# Mutating an antibody Fv against a Lauvirus phage protein

The target was a putative phage protein from Lauvirus lau218.

Target sequence: MTKTILKSNVVSFLENQKNNFTLNFFKKNGERRSIFANFNTPYLSIGSLANPHIIVNSIIDDGIRSVNVNTIDTFSIGNTAYRVI

Starting Fv, numbered sequentially along each chain: VH: QVQLPESGPRLVKPSETLSLTCSVSGESSSIVKESWTWIRQHPGKGLEWIGNIDLDGTTNYSPSLKTRLTISIDTSKNQFYLRLNSATAADTAVYYCARDLLITDDDDGRVPPSVVWGQGTTVTVSS VL: DIVMTQSPLSLPVTPGEPASISCRSSQSLVKSNGYNYLDWYLQKPGQSPQLLIYLASNRASGVPDRFSGSGSGTYFTLKISRVEAEDVGVYYCMQNIETPYTFGQGTKVEIK

Folding the sequences together gives this model.
């Protein structure tokens, strides 16, 4: 099933989840990327006013990644998919 | 790359305020996360952490200095400040500013930590 | 405050030989997330400190692979597999699990 979520609510929503999640987003070079991730990181999430970022542990990359929240178009948690509006 | 020159008076009289400024340059769009730190090194001694400030304005101060210490940031000027009131000879040291950064290291969004240190400035507290 | 104790405090070395520095903390540096909040710095003569190792075992960008960090909890080790002349200086461990962040006393590495 697919739900919608406002861009402004994405970070707080993901932080309240204790599950792994899939993020679909765009890299700096414009390439669309999908990662499987969680918040088990040594760093807390901080965003700038213009380019808010989250810091995640990417399970498929075996490492710490930043994701610009403004570039996330969809994500999923368990069996629920979300489209960012 | 990010540069952190420290500036301020090199000689401070006892009881006066020690004031230092750390100026920031470099590309901000690459920076994912940052905090700002002051560290000092007494003559012939090791390093002492003084305090920091995060992007959200949260400050943490060394308990031994907390009552005299103010750390602040002016984002419009890209400047990071240290004020230490009621200076004594025990405050004589080299003062470093440091910027703890997570920056993108390639196109895939990796964020290895990086610490950029200023060159240090010697402050002498003497009458 | 967390006390960081380094050993040895002075380490004369011969180029080409291995070197090892230990760092002990008065409290555990591991959080429930499994990460050890222990960094290693090198201050070369006349320079500002530079980050060598973060989170106990990860080399910072540009740090040669002859440097390695290990350990967990309260005991950590920095190893240099083959010391080079450019490796002289004072090595510090630092905990950043809780404020005030604290450094070890430093280990002065010099050519004998």
């Amino acid at each position: 099933m697919t739900k919608t979520i406002l861009k402004s609510n994405v970070v707080s929503f993901l932080e309240n989840q204790k599950n792994n999640f899939t993020l679909n987003f765009f890299k700096k070079n414009g390439e669309r990327r999908s990662i499987f991730a969680n918040f088990n990181t040594p760093y807390l999430s901080i965003g700038s006013l213009a380019n808010p970022h989250i810091i995640v542990n990417s399970i498929i990359d075996d490492g710490i990644r930043s994701v610009n929240v403004n570039t996330i178009d969809t994500f999923s948690i368990g069996n629920t998919a979300y489209r960012v509006i | 790359q990010v540069q952190l020159p420290e500036s301020g008076p090199r000689l401070v009289k006892p009881s006066e305020t020690l004031s230092l400024t750390c100026s920031v340059s470099g590309e901000s769009s690459s920076i994912v996360k940052e905090s700002w730190t002051w560290i000092r090194q007494h003559p012939g001694k090791g390093l002492e952490w003084i305090g920091n400030i995060d992007l959200d304005g949260t400050t943490n101060y060394s308990p031994s200095l907390k009552t005299r210490l103010t750390i602040s940031i002016d984002t419009s000027k890209n400047q990071f400040y240290l004020r230490l009131n009621s200076a004594t000879a025990a405050d004589t040291a080299v003062y470093y500013c440091a910027r703890d950064l997570l920056i993108t290291d390639d196109d895939d969004g990796r964020v290895p930590p990086s610490v950029v240190w200023g060159q240090g400035t010697t402050v002498t507290v003497s009458s | 405050d967390i006390v960081m104790t380094q050993s040895p405090l002075s380490l004369p070395v011969t180029p080409g030989e291995p070197a090892s520095i230990s760092c002990r903390s008065s409290q555990s540096l591991v959080k429930s997330n499994g990460y050890n909040y222990l960094d290693w710095y090198l201050q070369k003569p006349g320079q500002s400190p530079q980050l060598l190792i973060y989170l106990a075992s990860n080399r910072a960008s540009g740090v040669p692979d002859r440097f390695s960090g290990s350990g967990s909890g309260t005991y950590f080790t920095l190893k240099i597999s083959r010391v080079e002349a450019e490796d002289v200086g004072v090595y510090y461990c630092m905990q950043n699990i809780e404020t005030p962040y604290t450094f070890g006393q430093g280990t002065k590495v010099e050519i004998k």

Nothing was measured experimentally; all structures and binding effects were computational predictions.

Trial 1. It seemed from the prediction that the heavy Asp108Thr variant bound about as strongly as the running best, the starting design. In CDR-H3, the aspartate had made a salt bridge and a backbone hydrogen bond with target Arg65. Threonine gave up the charge pair but kept the hydrogen bond, suggesting that the salt bridge added little. The mutation was not kept.

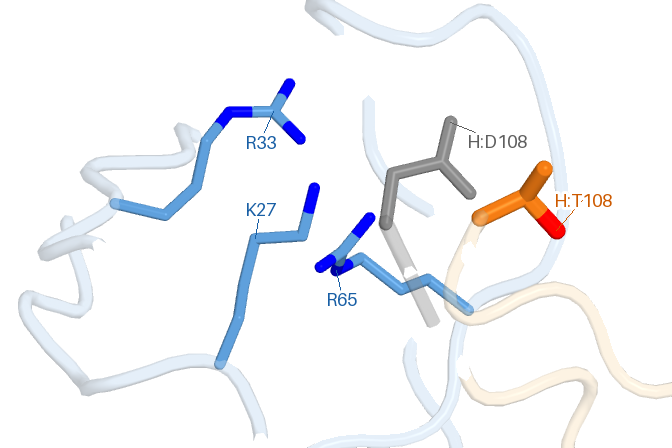
Heavy Asp108Thr, with the old side chain in gray, the new one in orange, and target Lys27, Arg33 and Arg65 in blue. Here and below, any dashes link polar atoms that lie close in one sampled model; some don't hold up in repeat predictions, and the text doesn't count them.

Trial 2. Let's talk about heavy Arg110Tyr + light Tyr35Val, which badly hurt predicted binding. Heavy Arg110 in CDR-H3 had rested against target Arg65 despite their like charges, while light Tyr35 in CDR-L1 had covered target Thr41 and Pro42. The variant could not be placed reliably on the target and was dropped. Valine may have been too small to replace the ring, but either mutation could have been responsible.

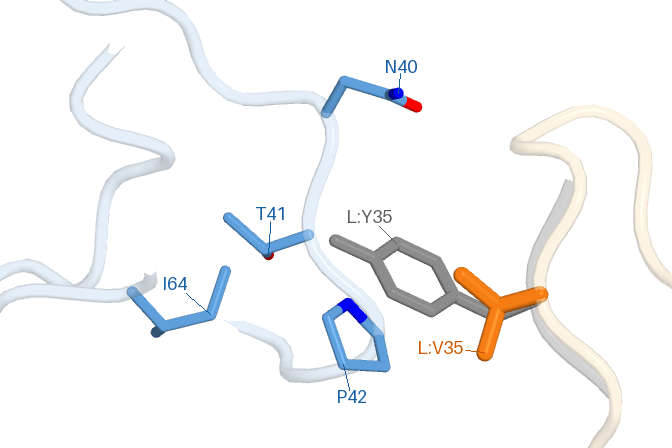
Light Tyr35Val laid onto the earlier design's pose, near target Asn40, Thr41 and Pro42.

Trial 3. Flagging heavy Val111Ile + light Asn33Tyr + light Tyr37Leu: as modelled, this was probably indistinguishable from the running best. Heavy Val111 had touched target Ile64, Arg65 and Ser66, whereas isoleucine met Ile55 and Ile64. Light residue 33 traded a hydrogen bond to the target Thr41 backbone for packing and hydrogen bonding with Asn40. Light residue 37 stayed against target Pro42 but lost its hydrogen bond, and light Tyr35 gained contact with target Ile64. Gains and losses may have cancelled, and the starting design stayed.

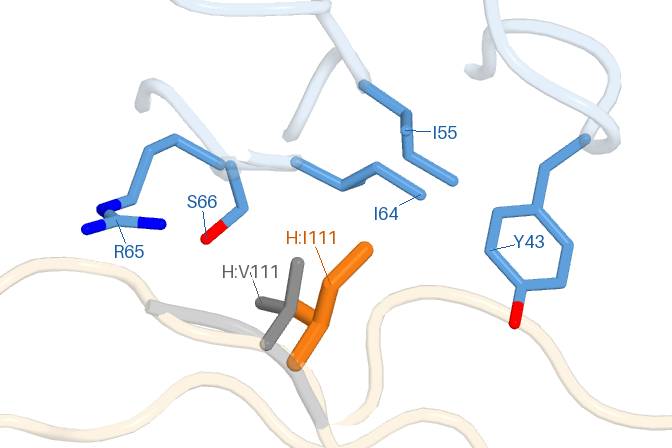
Heavy Val111Ile among target Tyr43, Ile55, Ile64, Arg65 and Ser66.

Trial 4. The heavy Gly109Ala variant's predicted grip on the target was looser than before. This CDR-H3 glycine had hydrogen bonded, backbone to backbone, with Ser66 in a target strand. Alanine can in principle make the same bond, but no dependable pose emerged, so the contacts left the loss unexplained. Glycine stayed.

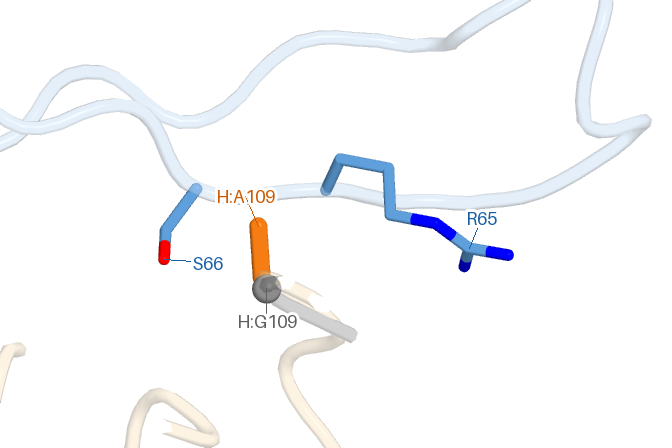
Heavy Gly109Ala beside target Arg65 and Ser66.

Trial 5. Light Asn33Leu + light Tyr35Gln rendered the binder far less potent in predicted binding. Leucine lacked the amide with which light Asn33 had bonded to the target Thr41 backbone, and glutamine lacked the ring that had lain on target Thr41 and Pro42. The variant had no convincing placement and was discarded. Both large losses so far had removed light Tyr35, hinting that its ring mattered.

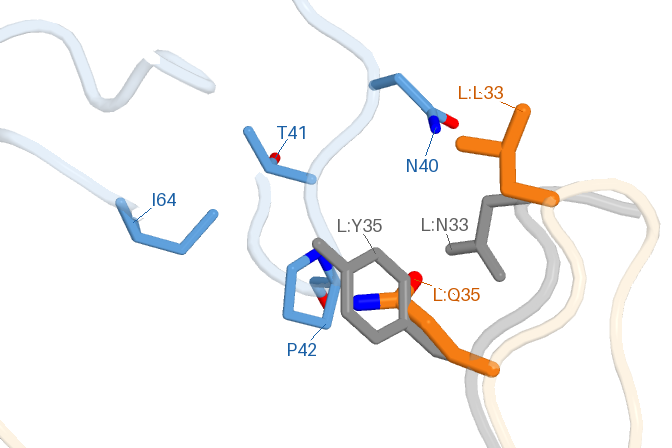
Light Asn33Leu + light Tyr35Gln laid onto the earlier design's pose, near target Asn40, Thr41 and Pro42.

Trial 6. The heavy Val32His variant showed poorer computed binding. This CDR-H1 valine had nestled against target His53 and Ile55. A polar imidazole ring may have suited that patch less well than a branched aliphatic group, although the variant's pose was too uncertain to confirm this. The starting design remained the running best.

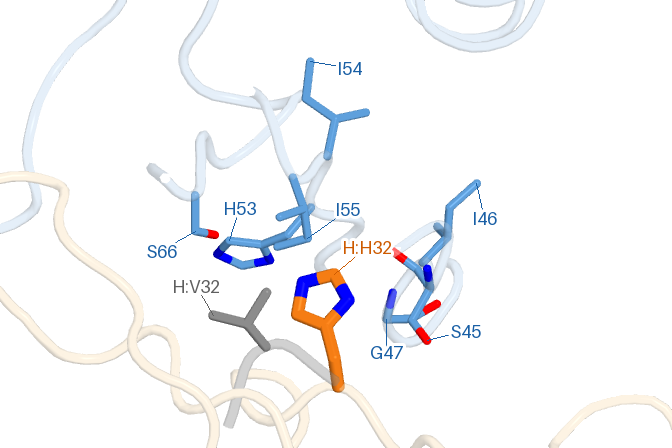
Heavy Val32His with nearby target residues, including Ile46, His53 and Ile55.

Trial 7. It seemed that the heavy Arg110Lys + heavy Pro112Lys variant bound more strongly than the running best in the prediction. Heavy Lys110 still lay against the like-charged target Arg65, and heavy residue 112 had no lasting target contact before or after. Between them, however, heavy Val111 gained a backbone-to-backbone hydrogen bond with target Ile64. Replacing a rigid proline may have let CDR-H3 settle along the target strand, but neither mutation was tested alone. Both were carried forward.

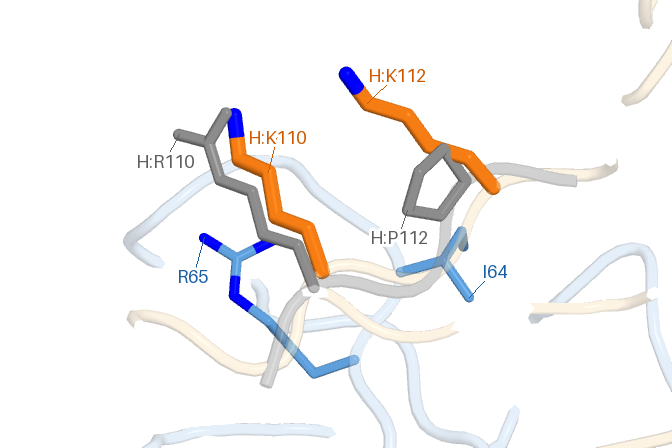
Heavy Arg110Lys + heavy Pro112Lys beside target Ile64 and Arg65.

Trial 8. Consider heavy Leu102Asp, which hurt modelled binding relative to the new running best. Both side chains at this CDR-H3 position touched target Tyr43. Elsewhere, heavy Asp108 gained a salt bridge with target Arg33, and heavy Val111 reached target Tyr43. The cost of stripping water from a carboxylate beside an aromatic ring plausibly outweighed those additions, and leucine was retained.

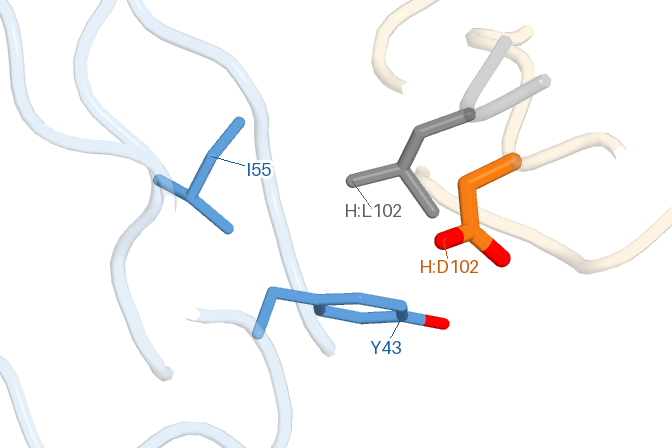
Heavy Leu102Asp near target Tyr43 and Ile55.

Trial 9. Flagging heavy Thr104Leu: its predicted binding was probably level with the running best. The CDR-H3 threonine had hydrogen bonded to target Ser66, which leucine only grazed. Heavy Val32 shifted from target Ile55 to Ser66, heavy Leu102 picked up target Ile55, heavy Asp108 formed a salt bridge with target Arg33, and heavy Val111 left target Arg65. This reshuffling may have offset the missing bond. The mutation was not adopted.

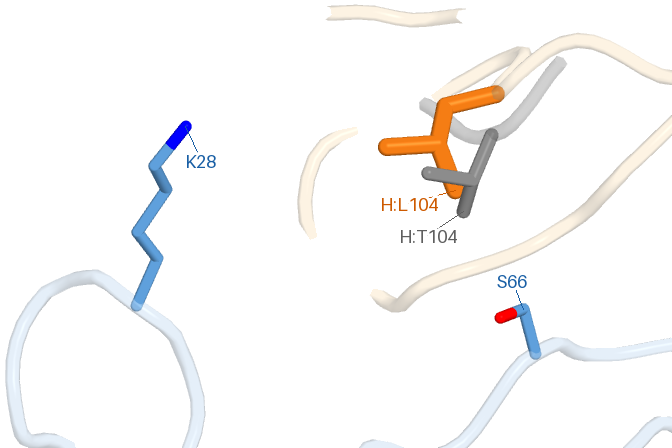
Heavy Thr104Leu near target Lys28 and Ser66.

Trial 10. The heavy Leu102Phe + light Tyr54His variant's computed grip was looser than before. Phenylalanine, like leucine, leaned on target Tyr43. The light framework tyrosine had scarcely reached that same residue, and its replacement hydrogen bonded to it. Meanwhile, light Asn33 lost its bond to the target Thr41 backbone. Changes around target Tyr43 may have disturbed the hold on the rest of that loop, though the mutations' effects could not be separated. Neither was kept.

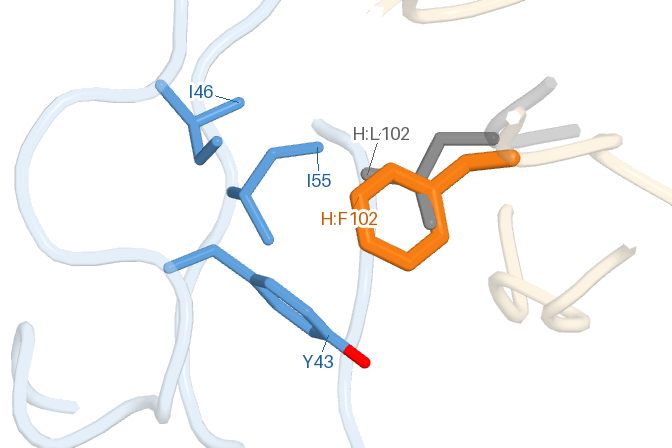
Heavy Leu102Phe among target Tyr43, Ile46 and Ile55.

Trial 11. Heavy Thr104Asn + light Tyr37Arg was predicted to render the binder less potent at binding the target. Asparagine preserved the hydrogen bond to target Ser66, and arginine preserved both the packing on target Pro42 and the bond to its backbone. Heavy Val32 even gained contact with target Ser66, and heavy Asp108 a salt bridge with target Arg33. The contacts therefore did not explain the decline, and the pair was set aside.

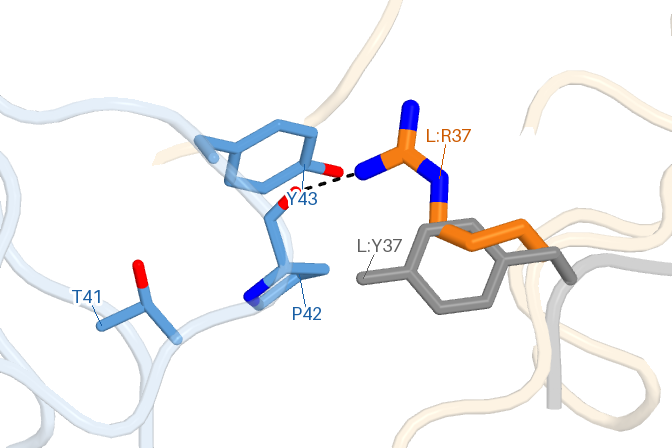
Light Tyr37Arg beside target Thr41, Pro42 and Tyr43.

Trial 12. The heavy Val111Asn variant showed poorer predicted binding. Asparagine kept the backbone bond to target Ile64 and the contact with Arg65, and added hydrogen bonding to Ser66, but lost valine's packing on Ile64 and Ser66. Heavy Val32 also parted from target Ile55, and heavy Lys110 from target Arg65. Since isoleucine had been tolerated within trial 3, nonpolar packing appeared more valuable here than extra polar bonds. Valine stayed.

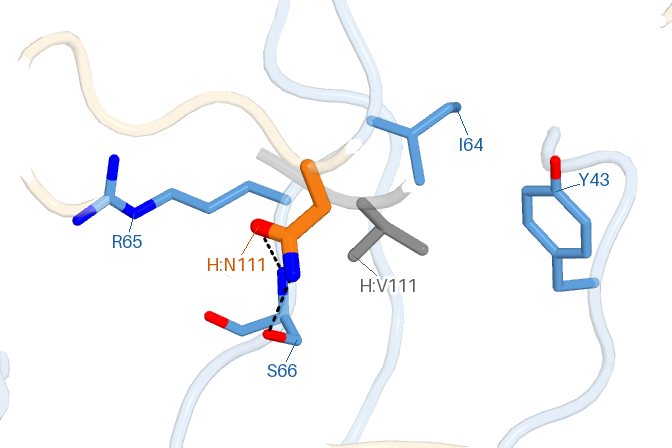
Heavy Val111Asn among target Tyr43, Ile64, Arg65 and Ser66.

Trial 13. It seemed that the heavy Val32Ile + heavy Asp108Thr + heavy Lys110Arg variant, as computed, bound about as strongly as the running best. Heavy residue 32 stayed on target Ile55 but lost a backbone hydrogen bond to Asn51, while heavy residues 108 and 110 kept their contacts with target Arg65. Heavy Asp106 newly touched target Lys28, and heavy Val111 target Tyr43. Restoring arginine without evident cost hinted that heavy Pro112Lys had mattered in trial 7, although the accompanying mutations clouded that inference. None of the three was kept.

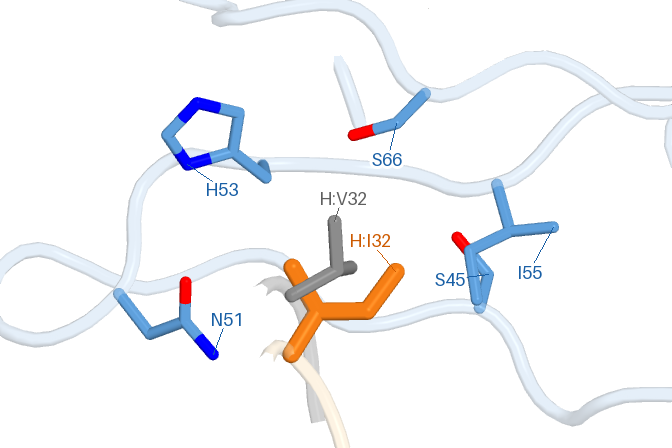
Heavy Val32Ile near target Asn51, His53 and Ile55.

Trial 14. Let's talk about light Asn33Tyr + light Tyr35Ala, which was predicted to hurt binding. Light Asn33 had made a backbone hydrogen bond to target Asn40 and bonded to the Thr41 backbone, whereas tyrosine merely rested on Asn40. Light Ala35 still touched target Pro42 but no longer reached Thr41. Because light Asn33Tyr had been tolerated within trial 3, the lost ring at light position 35 was the likelier cause. The running best was unchanged.

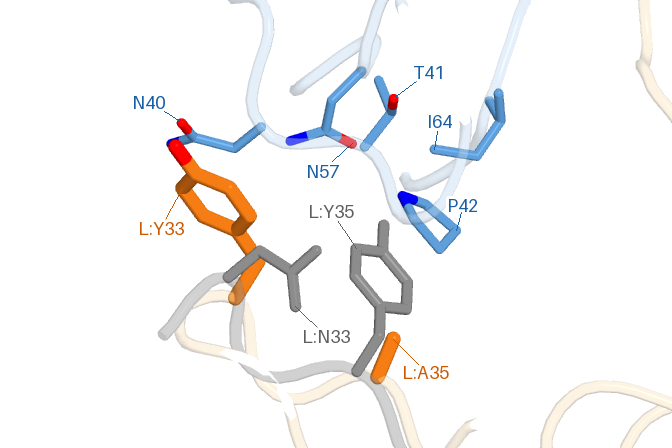
Light Asn33Tyr + light Tyr35Ala near target Asn40, Thr41 and Pro42.

Trial 15. Flagging heavy Gly109Leu: in the model, it was probably tighter than the running best. Leucine retained glycine's backbone pairing with target Ser66 and added packing against target Phe25 and Arg65. Alanine's loss in trial 4 thus had not meant that glycine was essential. A methyl group may have been too short to reach the surface that leucine found, although the CDR-H3 sequence had also changed since then. The mutation was carried forward.

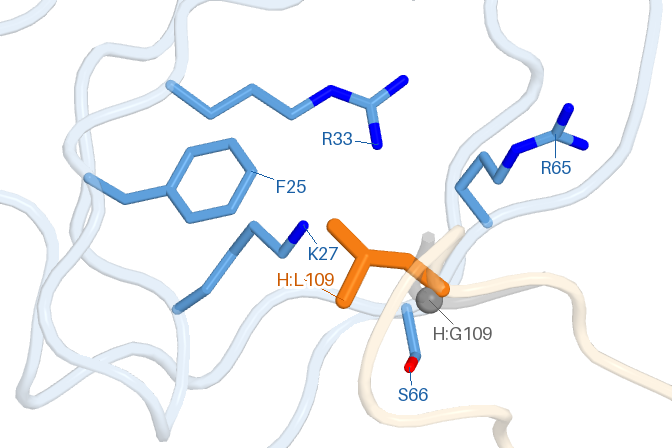
Heavy Gly109Leu among target Phe25, Lys27, Arg33, Arg65 and Ser66.

Trial 16. The heavy Val32Ile + heavy Asp100Arg + heavy Asp108Thr variant's predicted grip was tighter than before. Heavy Ile32 touched target His53 as well as Ile55, heavy Thr108 kept the backbone bond to target Arg65, and heavy residue 100 in CDR-H3 made no persistent target contact in either form. Broader packing or an indirect effect of the charge reversal might have helped. Heavy Val32Ile and Asp108Thr had brought no gain within trial 13, but in a different setting, so no single mutation earned the credit. All three were kept.

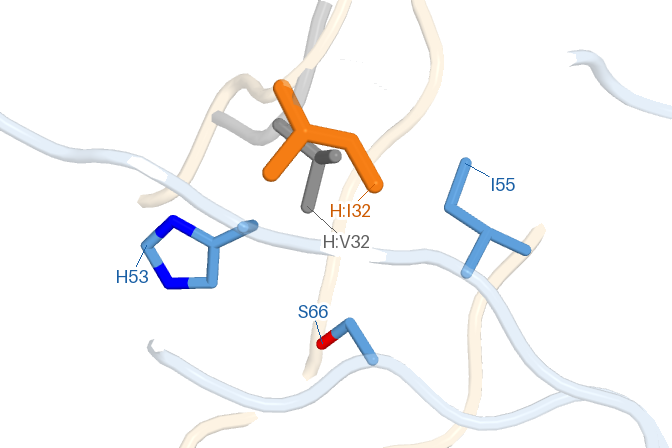
Heavy Val32Ile beside target His53, Ile55 and Ser66.

The overall best design came from trial 16 and carried Val32Ile + Asp100Arg + Asp108Thr + Gly109Leu + Arg110Lys + Pro112Lys, all in the heavy chain. It was predicted to bind far better than the start, with moderate confidence in the modelled interface.

Final Fv: VH: QVQLPESGPRLVKPSETLSLTCSVSGESSSIIKESWTWIRQHPGKGLEWIGNIDLDGTTNYSPSLKTRLTISIDTSKNQFYLRLNSATAADTAVYYCARRLLITDDDTLKVKPSVVWGQGTTVTVSS VL: DIVMTQSPLSLPVTPGEPASISCRSSQSLVKSNGYNYLDWYLQKPGQSPQLLIYLASNRASGVPDRFSGSGSGTYFTLKISRVEAEDVGVYYCMQNIETPYTFGQGTKVEIK

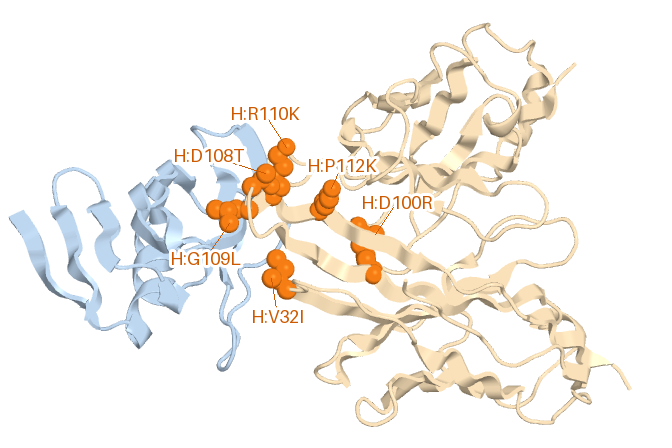
The whole final complex, with the target in pale blue, the binder in pale orange, and side chains that differ from the start as orange spheres.

The predictions favored a CDR-H3 that paired its backbone with the target strand from Ile64 to Ser66, through heavy residues 109 and 111. Both did best with aliphatic side chains: heavy Leu109 finally reached target Phe25, Lys27, Arg33 and Arg65, while heavy Val111 lay along the strand. Nearby, heavy Thr104 hydrogen bonded to target Ser66, and heavy Asp106, never mutated, formed a salt bridge with target Lys28. Heavy position 108 bonded through its backbone and appeared not to need a charge.

Around that core, the predictions favored valine or isoleucine at heavy position 32 against target His53 and Ile55, and leucine at heavy position 102 against target Tyr43. The target loop from Asn40 to Pro42 was held by light Asn33, Tyr35, Tyr37 and Leu55. The aromatic ring of light Tyr35 looked especially worth keeping, since every variant lacking it fared worse, though each carried another mutation.

The predictions argued against polar or charged replacements at heavy positions 32, 102 and 111, and against alanine at heavy position 109. They also gave little reason to trade nonpolar packing for extra hydrogen bonds or salt bridges, which several variants gained while their computed binding weakened.